Q: The target is a GYD domain-containing protein from Amycolatopsis.

Target sequence: MPTYRVLVRGKFDRPTEAVRAKLLANAGAADLVFSETGALAYSRHLGGFSYRVVVEVEAGEDATQRAHDQAELMAMELLEREGYPYRDLTVSSTCMDDVKVNRR

Starting antibody Fv, each chain numbered sequentially: VH: EVQLQQSGPELVKPGASVKISCKASGYTSNNYQIHWVKQSHGKSLEWVGYTHPSTKKIGYNQKFKSKATLTLDNSSRTAYMELRSLTSEDSAVYYCVRLLLVDGESKEDYWGQGTTLTVSS VL: DIKMTQSPSSMYASLGERVTITCKASQGILGYVSWFQQKPGKSPKTLIYRSSNLLDGVPSRFSGSGSGQDYSLTISSLEYEDMGIYYCLQYVYKPLTFGAGTKLELK

A model of the two together, with the target as the first chain:
């Protein structure tokens, strides 16, 4: 099963003072590492965020899209569970199997 | 307190279209996903798709992409599902629901009451 | 599509009995499982999210557990009001998919 490192980026959408305080309380220990459970990272300016996750999907023509869909759902679940308002999600990825194969 | 109120039951003829509404109230934020679920006779549950008020994203189960159109009216906090070219196989109870979010402070049921659709010649 | 194989399809149990309902996913779903109860003619009521977290107002006799592909819902001591149909749902892969349901009836 191909493995993807997926990056979901977005912007915070007008968080309230209470939400900003919560975000700032949780900021600063940002982990920029891709993991199976995923990690949310953002600067203390609260302009935007990134979510990094490793996903495995079945091979096939739509494998990249399925990896993006999974990562996006995981990011949205985390943001909504924490009460963090968001907008403008974008998704990009690297297939780790392609990286291993393409040495030039 | 979060509440999802759906439009009433529909009895329609084959070939017609129907538009089911789902009004959200009691939210302190508009940042949530509204999912649509079809329950066929007895027990069979299927995910139709979702809308997201804040990001304006709409996603579909491929099975329903040609059957359903999901729309959203943010000014009224109402999500809509239009089902077209109705056949008897579309007869079901349709729910709107907030499946992906559980607010950690005050948690309530986030399922609409359901809309019964009967397609009969 | 992720297949959610729910077992049993139906069961009879006595008041006070410990009841366990299982769901097996066709691949790992990382704990993104919800459990809900539906009574005849009523809308579903969510009991558990993210595999093991109870919603407010859900009695503590309900619990969820599991990892990877294998998940379960347990009622530690069955009450009369617990009769109904129970469903699992995975919500990390599109399309979101449900188990076929478990009808729980009083013996």
């Amino acid at each position: 099963m191909p493995t993807y490192r997926v990056l979901v980026r977005g912007k915070f959408d007008r968080p309230t003072e209470a939400v900003r305080a919560k975000l700032l309380a949780n900021a600063g220990a940002a982990d920029l590492v891709f993991s199976e459970t995923g990690a949310l990272a953002y600067s203390r300016h609260l302009g935007g965020f990134s979510y990094r996750v490793v996903v495995e999907v079945e091979a096939g023509e739509d494998a990249t899209q399925r990896a993006h869909d999974q990562a996006e759902l995981m990011a949205m679940e985390l943001l909504e569970r924490e009460g963090y308002p968001y907008r403008d999600l974008t998704v990009s990825s690297t297939c780790m199997d392609d990286v291993k194969v393409n040495r030039r | 307190e979060v509440q999802l109120q759906q439009s009433g039951p529909e009895l329609v003829k084959p070939g017609a279209s129907v538009k089911i509404s789902c009004k959200a109230s009691g939210y302190t934020s508009n940042n949530y996903q509204i999912h649509w679920v079809k329950q066929s006779h007895g027990k069979s549950l299927e995910w139709v798709g979702y809308t997201h008020p804040s990001t304006k994203k709409i996603g579909y189960n491929q099975k329903f992409k040609s059957k359903a159109t999901l729309t959203l009216d943010n000014s009224s906090r109402t999500a809509y599902m239009e089902l077209r070219s109705l056949t008897s196989e579309d007869s079901a109870v349709y729910y709107c629901v907030r499946l992906l979010l559980v607010d950690g402070e005050s948690k309530e049921d986030y399922w609409g009451q359901g809309t019964t659709l009967t397609v009969s010649s | 599509d992720i297949k959610m194989t729910q077992s049993p399809s139906s069961m009879y149990a006595s008041l006070g009995e410990r009841v366990t309902i299982t769901c097996k996913a066709s691949q790992g779903i990382l704990g993104y499982v919800s459990w809900f109860q539906q009574k005849p003619g009523k809308s579903p009521k969510t009991l558990i999210y993210r595999s093991s977290n109870l919603l407010d107002g859900v009695p503590s006799r309900f619990s969820g557990s599991g990892s990877g592909q294998d998940y379960s819902l347990t009622i530690s001591s069955l009450e009369y009001e617990d009769m109904g149909i129970y469903y699992c749902l995975q919500y990390v892969y599109k399309p979101l998919t449900f188990g076929a349901g478990t009808k729980l009836e009083l013996k």

A: All structures and binding effects here are computed rather than measured, and may be mistaken.

Q: Round 1 changes VH asparagine 31 to tryptophan (CDR-H1), VH histidine 52 to lysine (CDR-H2) and VL arginine 50 to glutamine (CDR-L2). Both VH originals hydrogen-bond to target Tyr86, the histidine also to Glu80, while the arginine salt-bridges target Glu77. True or false: predicted binding changes very little.

A: False; it deteriorates sharply, and no reliable pose emerges. Losing those polar links may be responsible.

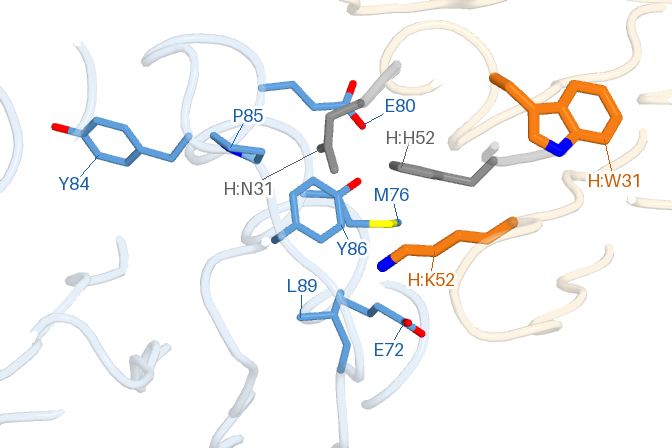
VH histidine 52 to lysine and asparagine 31 to tryptophan, old side chains gray and new orange, near target Glu80 and Tyr86 in blue. These views use one predicted model apiece and draw its polar contacts as dashes; only those that persist from model to model count as bonds in the text.

Q: Round 2 changes VL leucine 30 to phenylalanine and tyrosine 32 to aspartate (CDR-L1), plus VL arginine 50 to histidine. The leucine touches target Glu36, the tyrosine Met74 and Glu77, the arginine Glu77. What does this do to the complex's predicted strength?

A: It weakens greatly, leaving the pose uncertain. Aspartate may repel target Glu77 just as its salt bridge disappears.

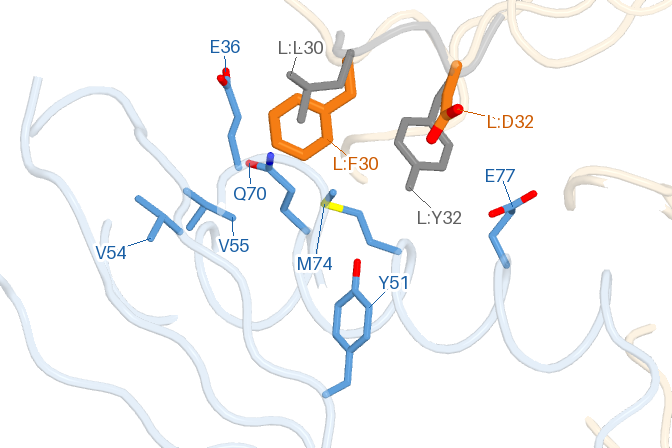
VL leucine 30 to phenylalanine and tyrosine 32 to aspartate, overlaid on the earlier pose near target Glu36, Met74 and Glu77.

Q: Round 3 changes VH tyrosine 32 to asparagine (CDR-H1) and VL tyrosine 32 to leucine. The first tyrosine grazes target Glu80; the second lies against Met74 and Glu77. Is predicted binding diminished?

A: Yes, severely, with no dependable pose. Leucine may poorly imitate the flat ring against the target helix.

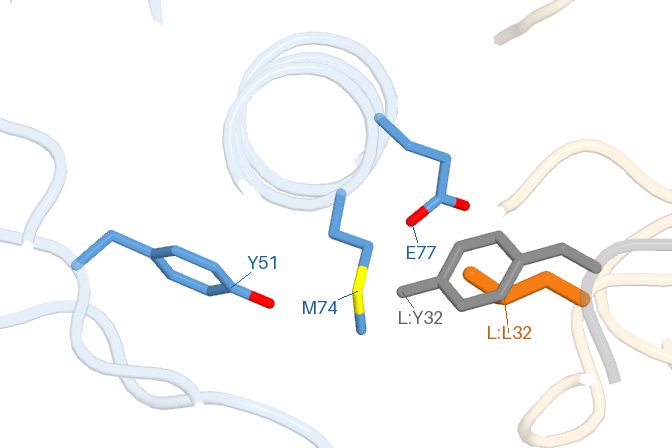
VL tyrosine 32 to leucine, near target Met74 and Glu77.

Q: Round 4 changes VH threonine 55 to valine (CDR-H2), VL tyrosine 32 to arginine and VL tyrosine 91 to aspartate (CDR-L3). The threonine touches target Tyr86; both tyrosines touch Glu77. True or false: predicted binding hardly moves.

A: False; it falls steeply, and the pose is unresolved. Two charges probably cannot replace the aromatic packing around target Glu77.

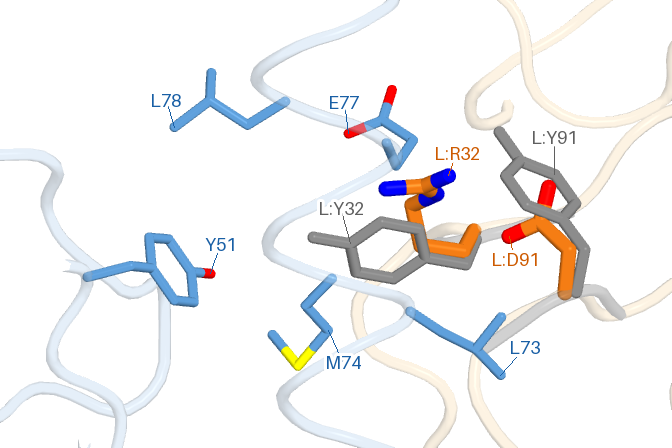
VL tyrosine 32 to arginine and tyrosine 91 to aspartate, overlaid on the earlier pose near target Met74 and Glu77.

Q: Round 5 changes VH asparagine 31 to isoleucine and, in CDR-H2, serine 54 to isoleucine. Both originals hydrogen-bond to target Tyr86's backbone. What happens to predicted strength?

A: It rises, making this the incumbent, the best design so far. VH Ile54 meets target Arg87, while VH Ile31 has no lasting contact. VH Tyr32 gains packing against target Glu80 and Tyr86, and VH Gln33 stops packing against Glu80. The added packing may outweigh the lost bonds.

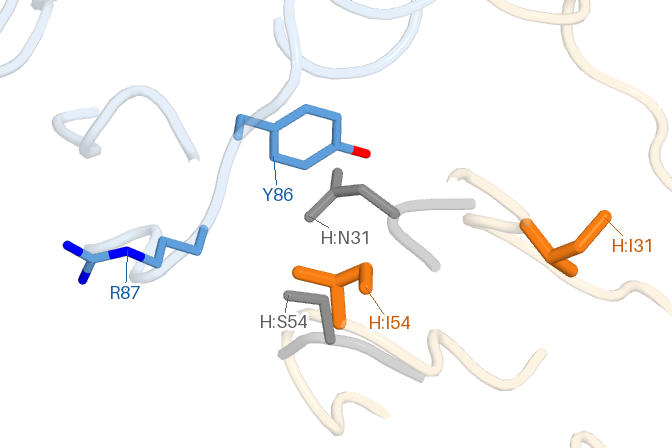
VH asparagine 31 to isoleucine and serine 54 to isoleucine, overlaid in the new pose near target Tyr86 and Arg87.

Q: Round 6 changes VH glutamine 33 to methionine (CDR-H1), VH glycine 104 to lysine (CDR-H3) and VL tyrosine 49 to arginine (framework). The originals respectively hydrogen-bond to target Glu80, graze Gly83 and touch Arg81. Is predicted binding diminished?

A: Yes, greatly, with no trustworthy pose. Methionine cannot donate glutamine's side-chain hydrogen bond, and arginine may repel target Arg81.

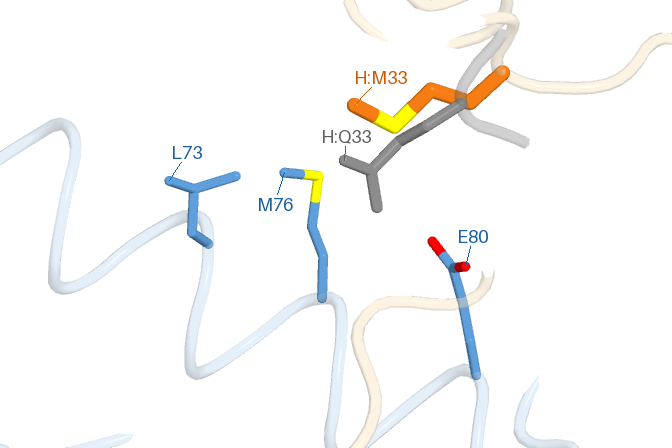
VH glutamine 33 to methionine, overlaid on the earlier pose near target Met76 and Glu80.

Q: Round 7 changes VH tyrosine 32 to serine, VH leucine 101 to isoleucine (CDR-H3) and VL tyrosine 32 to arginine. Their respective target contacts are Glu80 and Tyr86; Arg81; and Met74 and Glu77. True or false: predicted binding stays near the incumbent's.

A: False; it is far weaker, without a clear pose. Removing two rings plausibly costs too much packing.

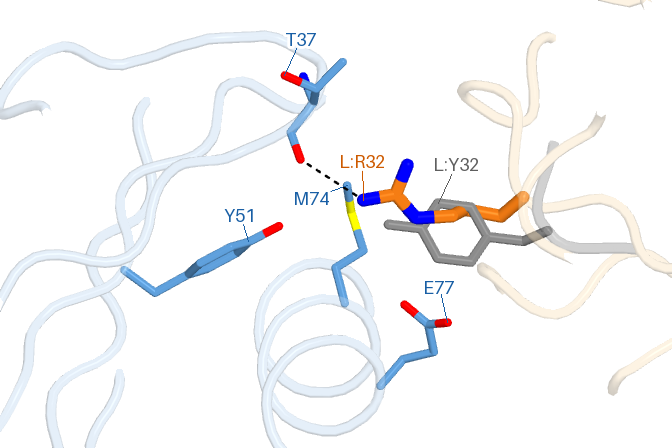
VL tyrosine 32 to arginine, near target Met74 and Glu77.

Q: Round 8 changes VH tyrosine 32 to phenylalanine and VL tyrosine 93 to phenylalanine (CDR-L3). The first tyrosine touches target Glu80 and Tyr86, the second Gln70. What does this do to the complex?

A: It is predicted to weaken it. VL Phe93 keeps target Gln70, but VH Phe32 keeps only Glu80, and VH Thr55 loses target Leu89. One or both hydroxyls may help position the loops.

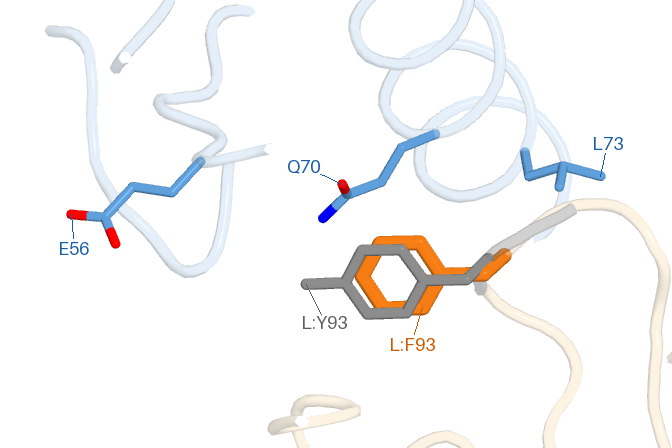
VL tyrosine 93 to phenylalanine, near target Gln70.

Q: Round 9 changes VL tyrosine 49 to glutamate and lysine 94 to tyrosine (CDR-L3). The old tyrosine touches target Arg81; the lysine salt-bridges Asp69. Is predicted binding diminished?

A: Yes, heavily, and the binder cannot be placed reliably. Any attraction to target Arg81 apparently fails to repay the lost ring and salt bridge.

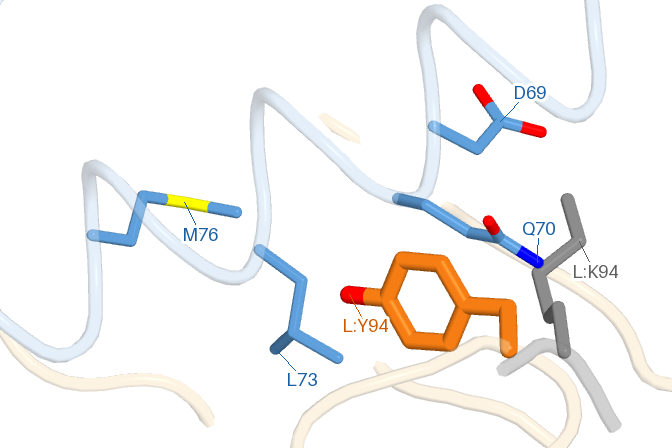
VL lysine 94 to tyrosine, near target Asp69.

Q: Round 10 changes VH tyrosine 32 to asparagine, VH histidine 52 to tyrosine and VL tyrosine 91 to glutamate. Both VH originals contact target Tyr86; the VL tyrosine brushes Leu73 and Glu77. True or false: predicted binding barely changes.

A: False; it drops sharply, with the pose unsettled. The fit around target Tyr86 may suffer, and glutamate may repel Glu77.

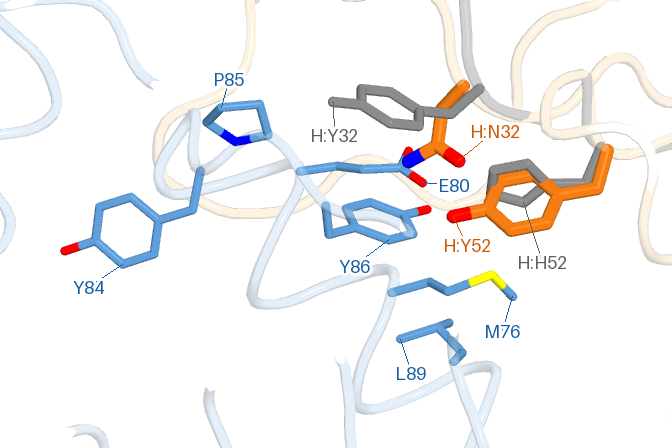
VH tyrosine 32 to asparagine and histidine 52 to tyrosine, overlaid on the earlier pose near target Glu80 and Tyr86.

Q: Round 11 changes VH threonine 55 to glutamine, VH leucine 101 to valine and VL tyrosine 93 to arginine. Their respective target contacts are Tyr86 and Leu89; Arg81; and Gln70. How does predicted strength respond?

A: It increases, giving a new incumbent. VH Gln55 hydrogen-bonds to the backbone of target Asp88 and Leu89, and VL Arg93 to target Gln70 and Glu56's backbone. VH Val101 has no persistent contact, and VH Lys57 loses packing against target Glu72. The new bonds may explain the gain.

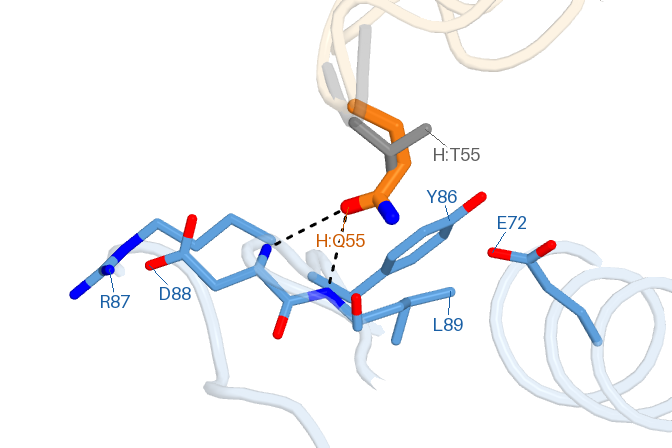
VH threonine 55 to glutamine, near target Asp88 and Leu89.

Q: Round 12 changes VH glutamine 33 to tyrosine, VH leucine 100 to methionine (CDR-H3) and VL valine 92 to alanine (CDR-L3). The glutamine contacts target Met76 and Glu80, the leucine Arg81, the valine Gln70 and Met74. Is predicted binding diminished?

A: Yes, by a wide margin, with no credible pose. Tyrosine may crowd the glutamine's site, while alanine offers less packing.

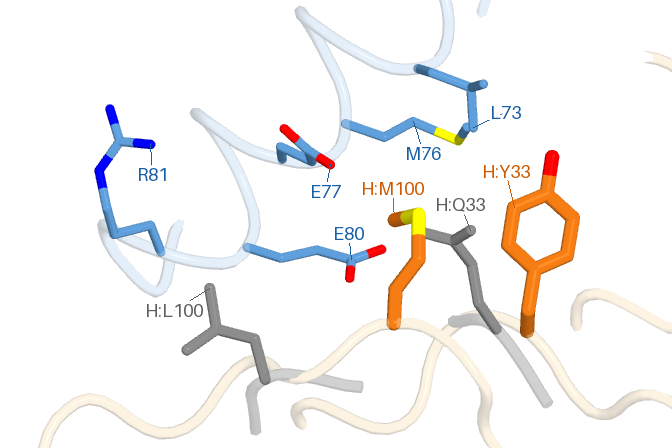
VH glutamine 33 to tyrosine and leucine 100 to methionine, near target Met76, Glu80 and Arg81.

Q: Round 13 changes VH lysine 57 to arginine (CDR-H2), VH leucine 100 to threonine and VL tyrosine 32 to glutamate. The lysine salt-bridges target Glu72; the leucine touches Arg81, the tyrosine Met74 and Glu77. True or false: predicted binding changes little.

A: False; it deteriorates greatly, leaving no reliable contacts to inspect. An acid replacing the ring beside target Glu77 is a plausible cause.

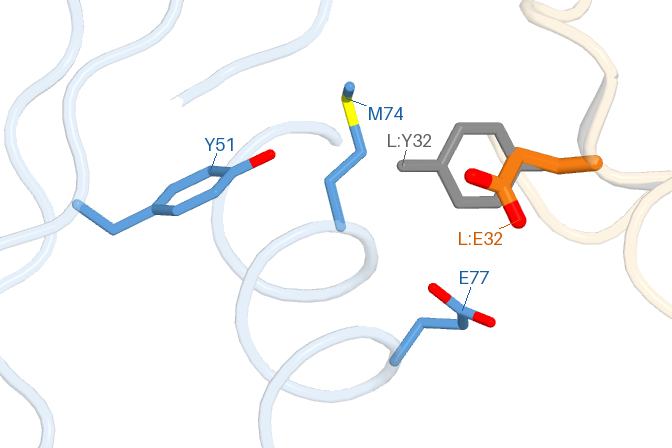
VL tyrosine 32 to glutamate, overlaid on the earlier pose near target Met74 and Glu77.

Q: Round 14 changes VH glutamine 55 to tryptophan, VL tyrosine 32 to isoleucine and VL tyrosine 49 to lysine. Their respective target partners are Asp88 and Leu89; Met74 and Glu77; and Arg81. What happens to the modelled complex?

A: It becomes much weaker, its pose doubtful. Lost hydrogen bonds, lost VL rings and a positive charge near target Arg81 could all contribute.

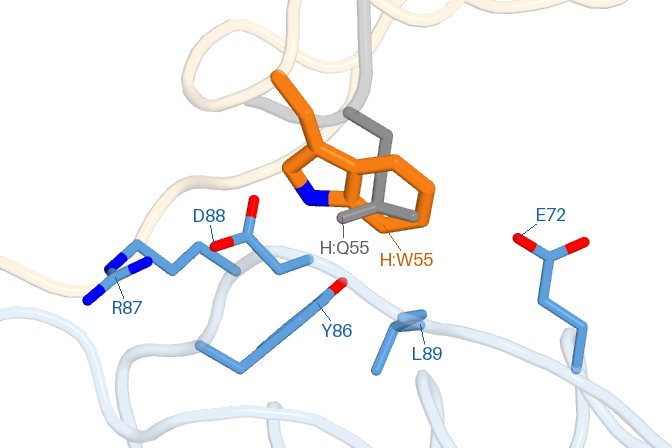
VH glutamine 55 to tryptophan, near target Asp88 and Leu89.

Q: Round 15 changes VH isoleucine 31 to asparagine, VH glutamine 55 to threonine and VL arginine 93 to tyrosine, all reversions. The isoleucine lacks a stable partner; the glutamine bonds to target Asp88 and Leu89, the arginine to Glu56 and Gln70. Is predicted binding diminished?

A: No, it is enhanced, and this becomes the incumbent. VH Asn31 again touches target Pro85 and bonds to Tyr86's backbone, a bond VH Tyr32 gives up. VH Thr55 meets target Tyr86 and Arg87, and VL Tyr93 meets Gln70. VH Gln33 engages target Glu80 more fully, and VH Tyr50 gains Met76. This fit seemingly outweighs the surrendered hydrogen bonds.

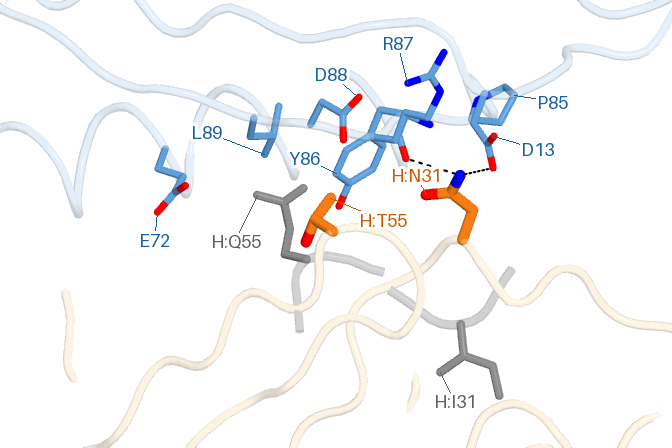
VH glutamine 55 to threonine and isoleucine 31 to asparagine, near target Pro85, Tyr86 and Arg87.

Q: Round 16 changes VH isoleucine 54 to serine, VH leucine 100 to valine and VL leucine 96 to tyrosine (CDR-L3). The originals respectively touch target Arg87, Arg81 and, faintly, Leu73. True or false: predicted binding holds steady.

A: False; it declines, and the pose shifts. VH Ser54 still touches target Arg87, but VH Val100 and VL Tyr96 hold no steady contacts. Despite gains elsewhere, the smaller VH side chains may seat the binder less well.

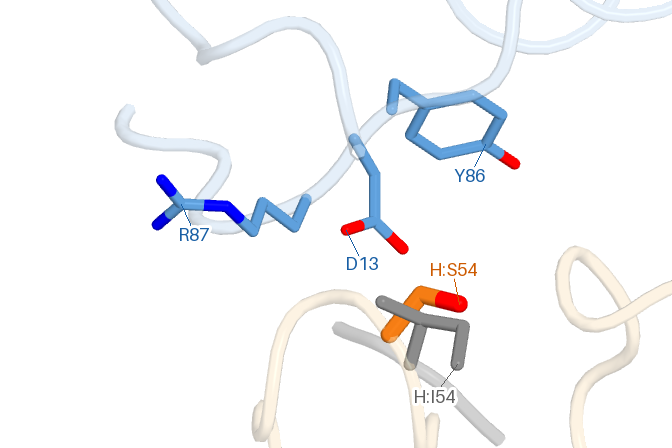
VH isoleucine 54 to serine, near target Tyr86 and Arg87.

Q: Round 17 changes VH tyrosine 50 to lysine (CDR-H2), VL valine 92 to tyrosine and VL leucine 96 to valine. The originals respectively touch target Met76, Met74 and, lightly, Leu73. What does this do to predicted strength?

A: It lowers it drastically, with no convincing pose. Added charge and bulk may suit these nonpolar helix residues poorly.

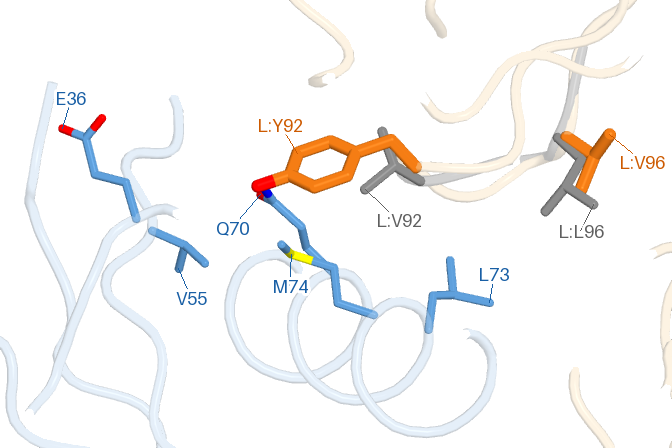
VL valine 92 to tyrosine and leucine 96 to valine, overlaid on the earlier pose near target Leu73 and Met74.

Q: Round 18 changes VH asparagine 31 to tyrosine, VL tyrosine 91 to histidine and VL tyrosine 93 to histidine. The asparagine contacts target Pro85 and Tyr86, the tyrosines Glu77 and Gln70 respectively. Is predicted binding diminished?

A: Yes, greatly. VH Tyr31 keeps only target Pro85, VL His91 merely grazes target Leu73 and Glu77, and VL His93 retains Gln70. The lost backbone bond and thinner packing probably both matter.

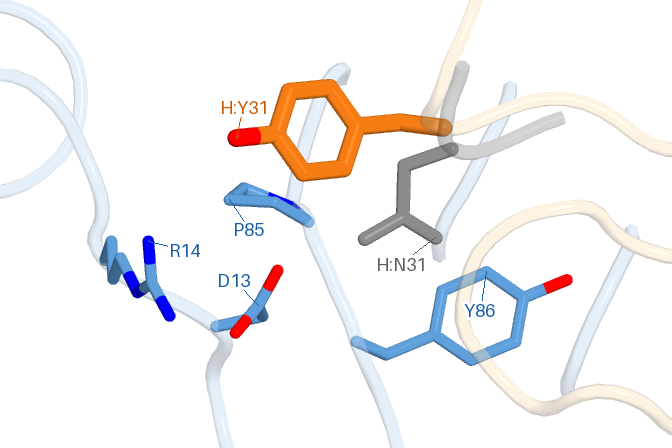
VH asparagine 31 to tyrosine, near target Pro85 and Tyr86.

Q: Which design is best overall?

A: The round 15 incumbent: VH: EVQLQQSGPELVKPGASVKISCKASGYTSNNYQIHWVKQSHGKSLEWVGYTHPITKKIGYNQKFKSKATLTLDNSSRTAYMELRSLTSEDSAVYYCVRLLVVDGESKEDYWGQGTTLTVSS VL: DIKMTQSPSSMYASLGERVTITCKASQGILGYVSWFQQKPGKSPKTLIYRSSNLLDGVPSRFSGSGSGQDYSLTISSLEYEDMGIYYCLQYVYKPLTFGAGTKLELK

It retains only VH serine 54 to isoleucine and leucine 101 to valine, yet is predicted to bind far better than the start, with a confidently modelled interface. Neither replacement is tested alone, and the contacts explain no benefit from the valine.

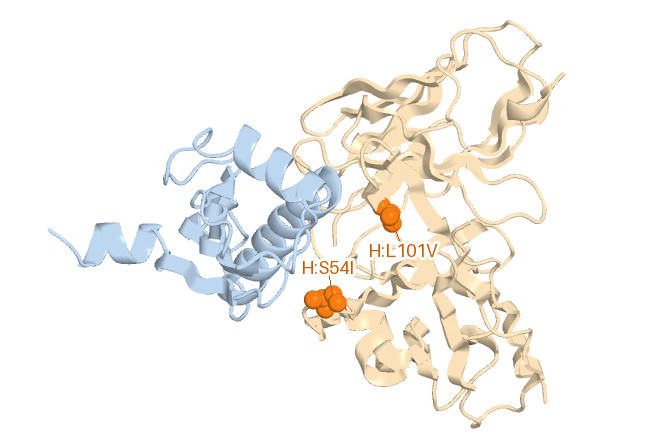
The final complex, target pale blue and binder pale orange, with side chains differing from the start as orange spheres.

Q: What does this target want from a binder?

A: Along the target's helix, the predictions favor positive partners for its acids: VL Lys94 for Asp69, VH Lys57 for Glu72 and VL Arg50 for Glu77. They also favor aromatic or nonpolar packing, with VL Tyr32, Tyr91 and Val92 around target Met74 and Glu77, and VL Tyr49 and VH Leu100 against target Arg81.

At target Glu80 and the following loop, they favor hydrogen bonds from VH Gln33, Asn31 and His52, with packing from VH Tyr32, Ile54 and Thr55.

They disfavor removing VL Tyr32's ring, placing acids near target Glu77, charging VL position 49 and putting large aromatics at VH positions 31 or 33. Every round combines replacements, so each single-position preference remains an inference.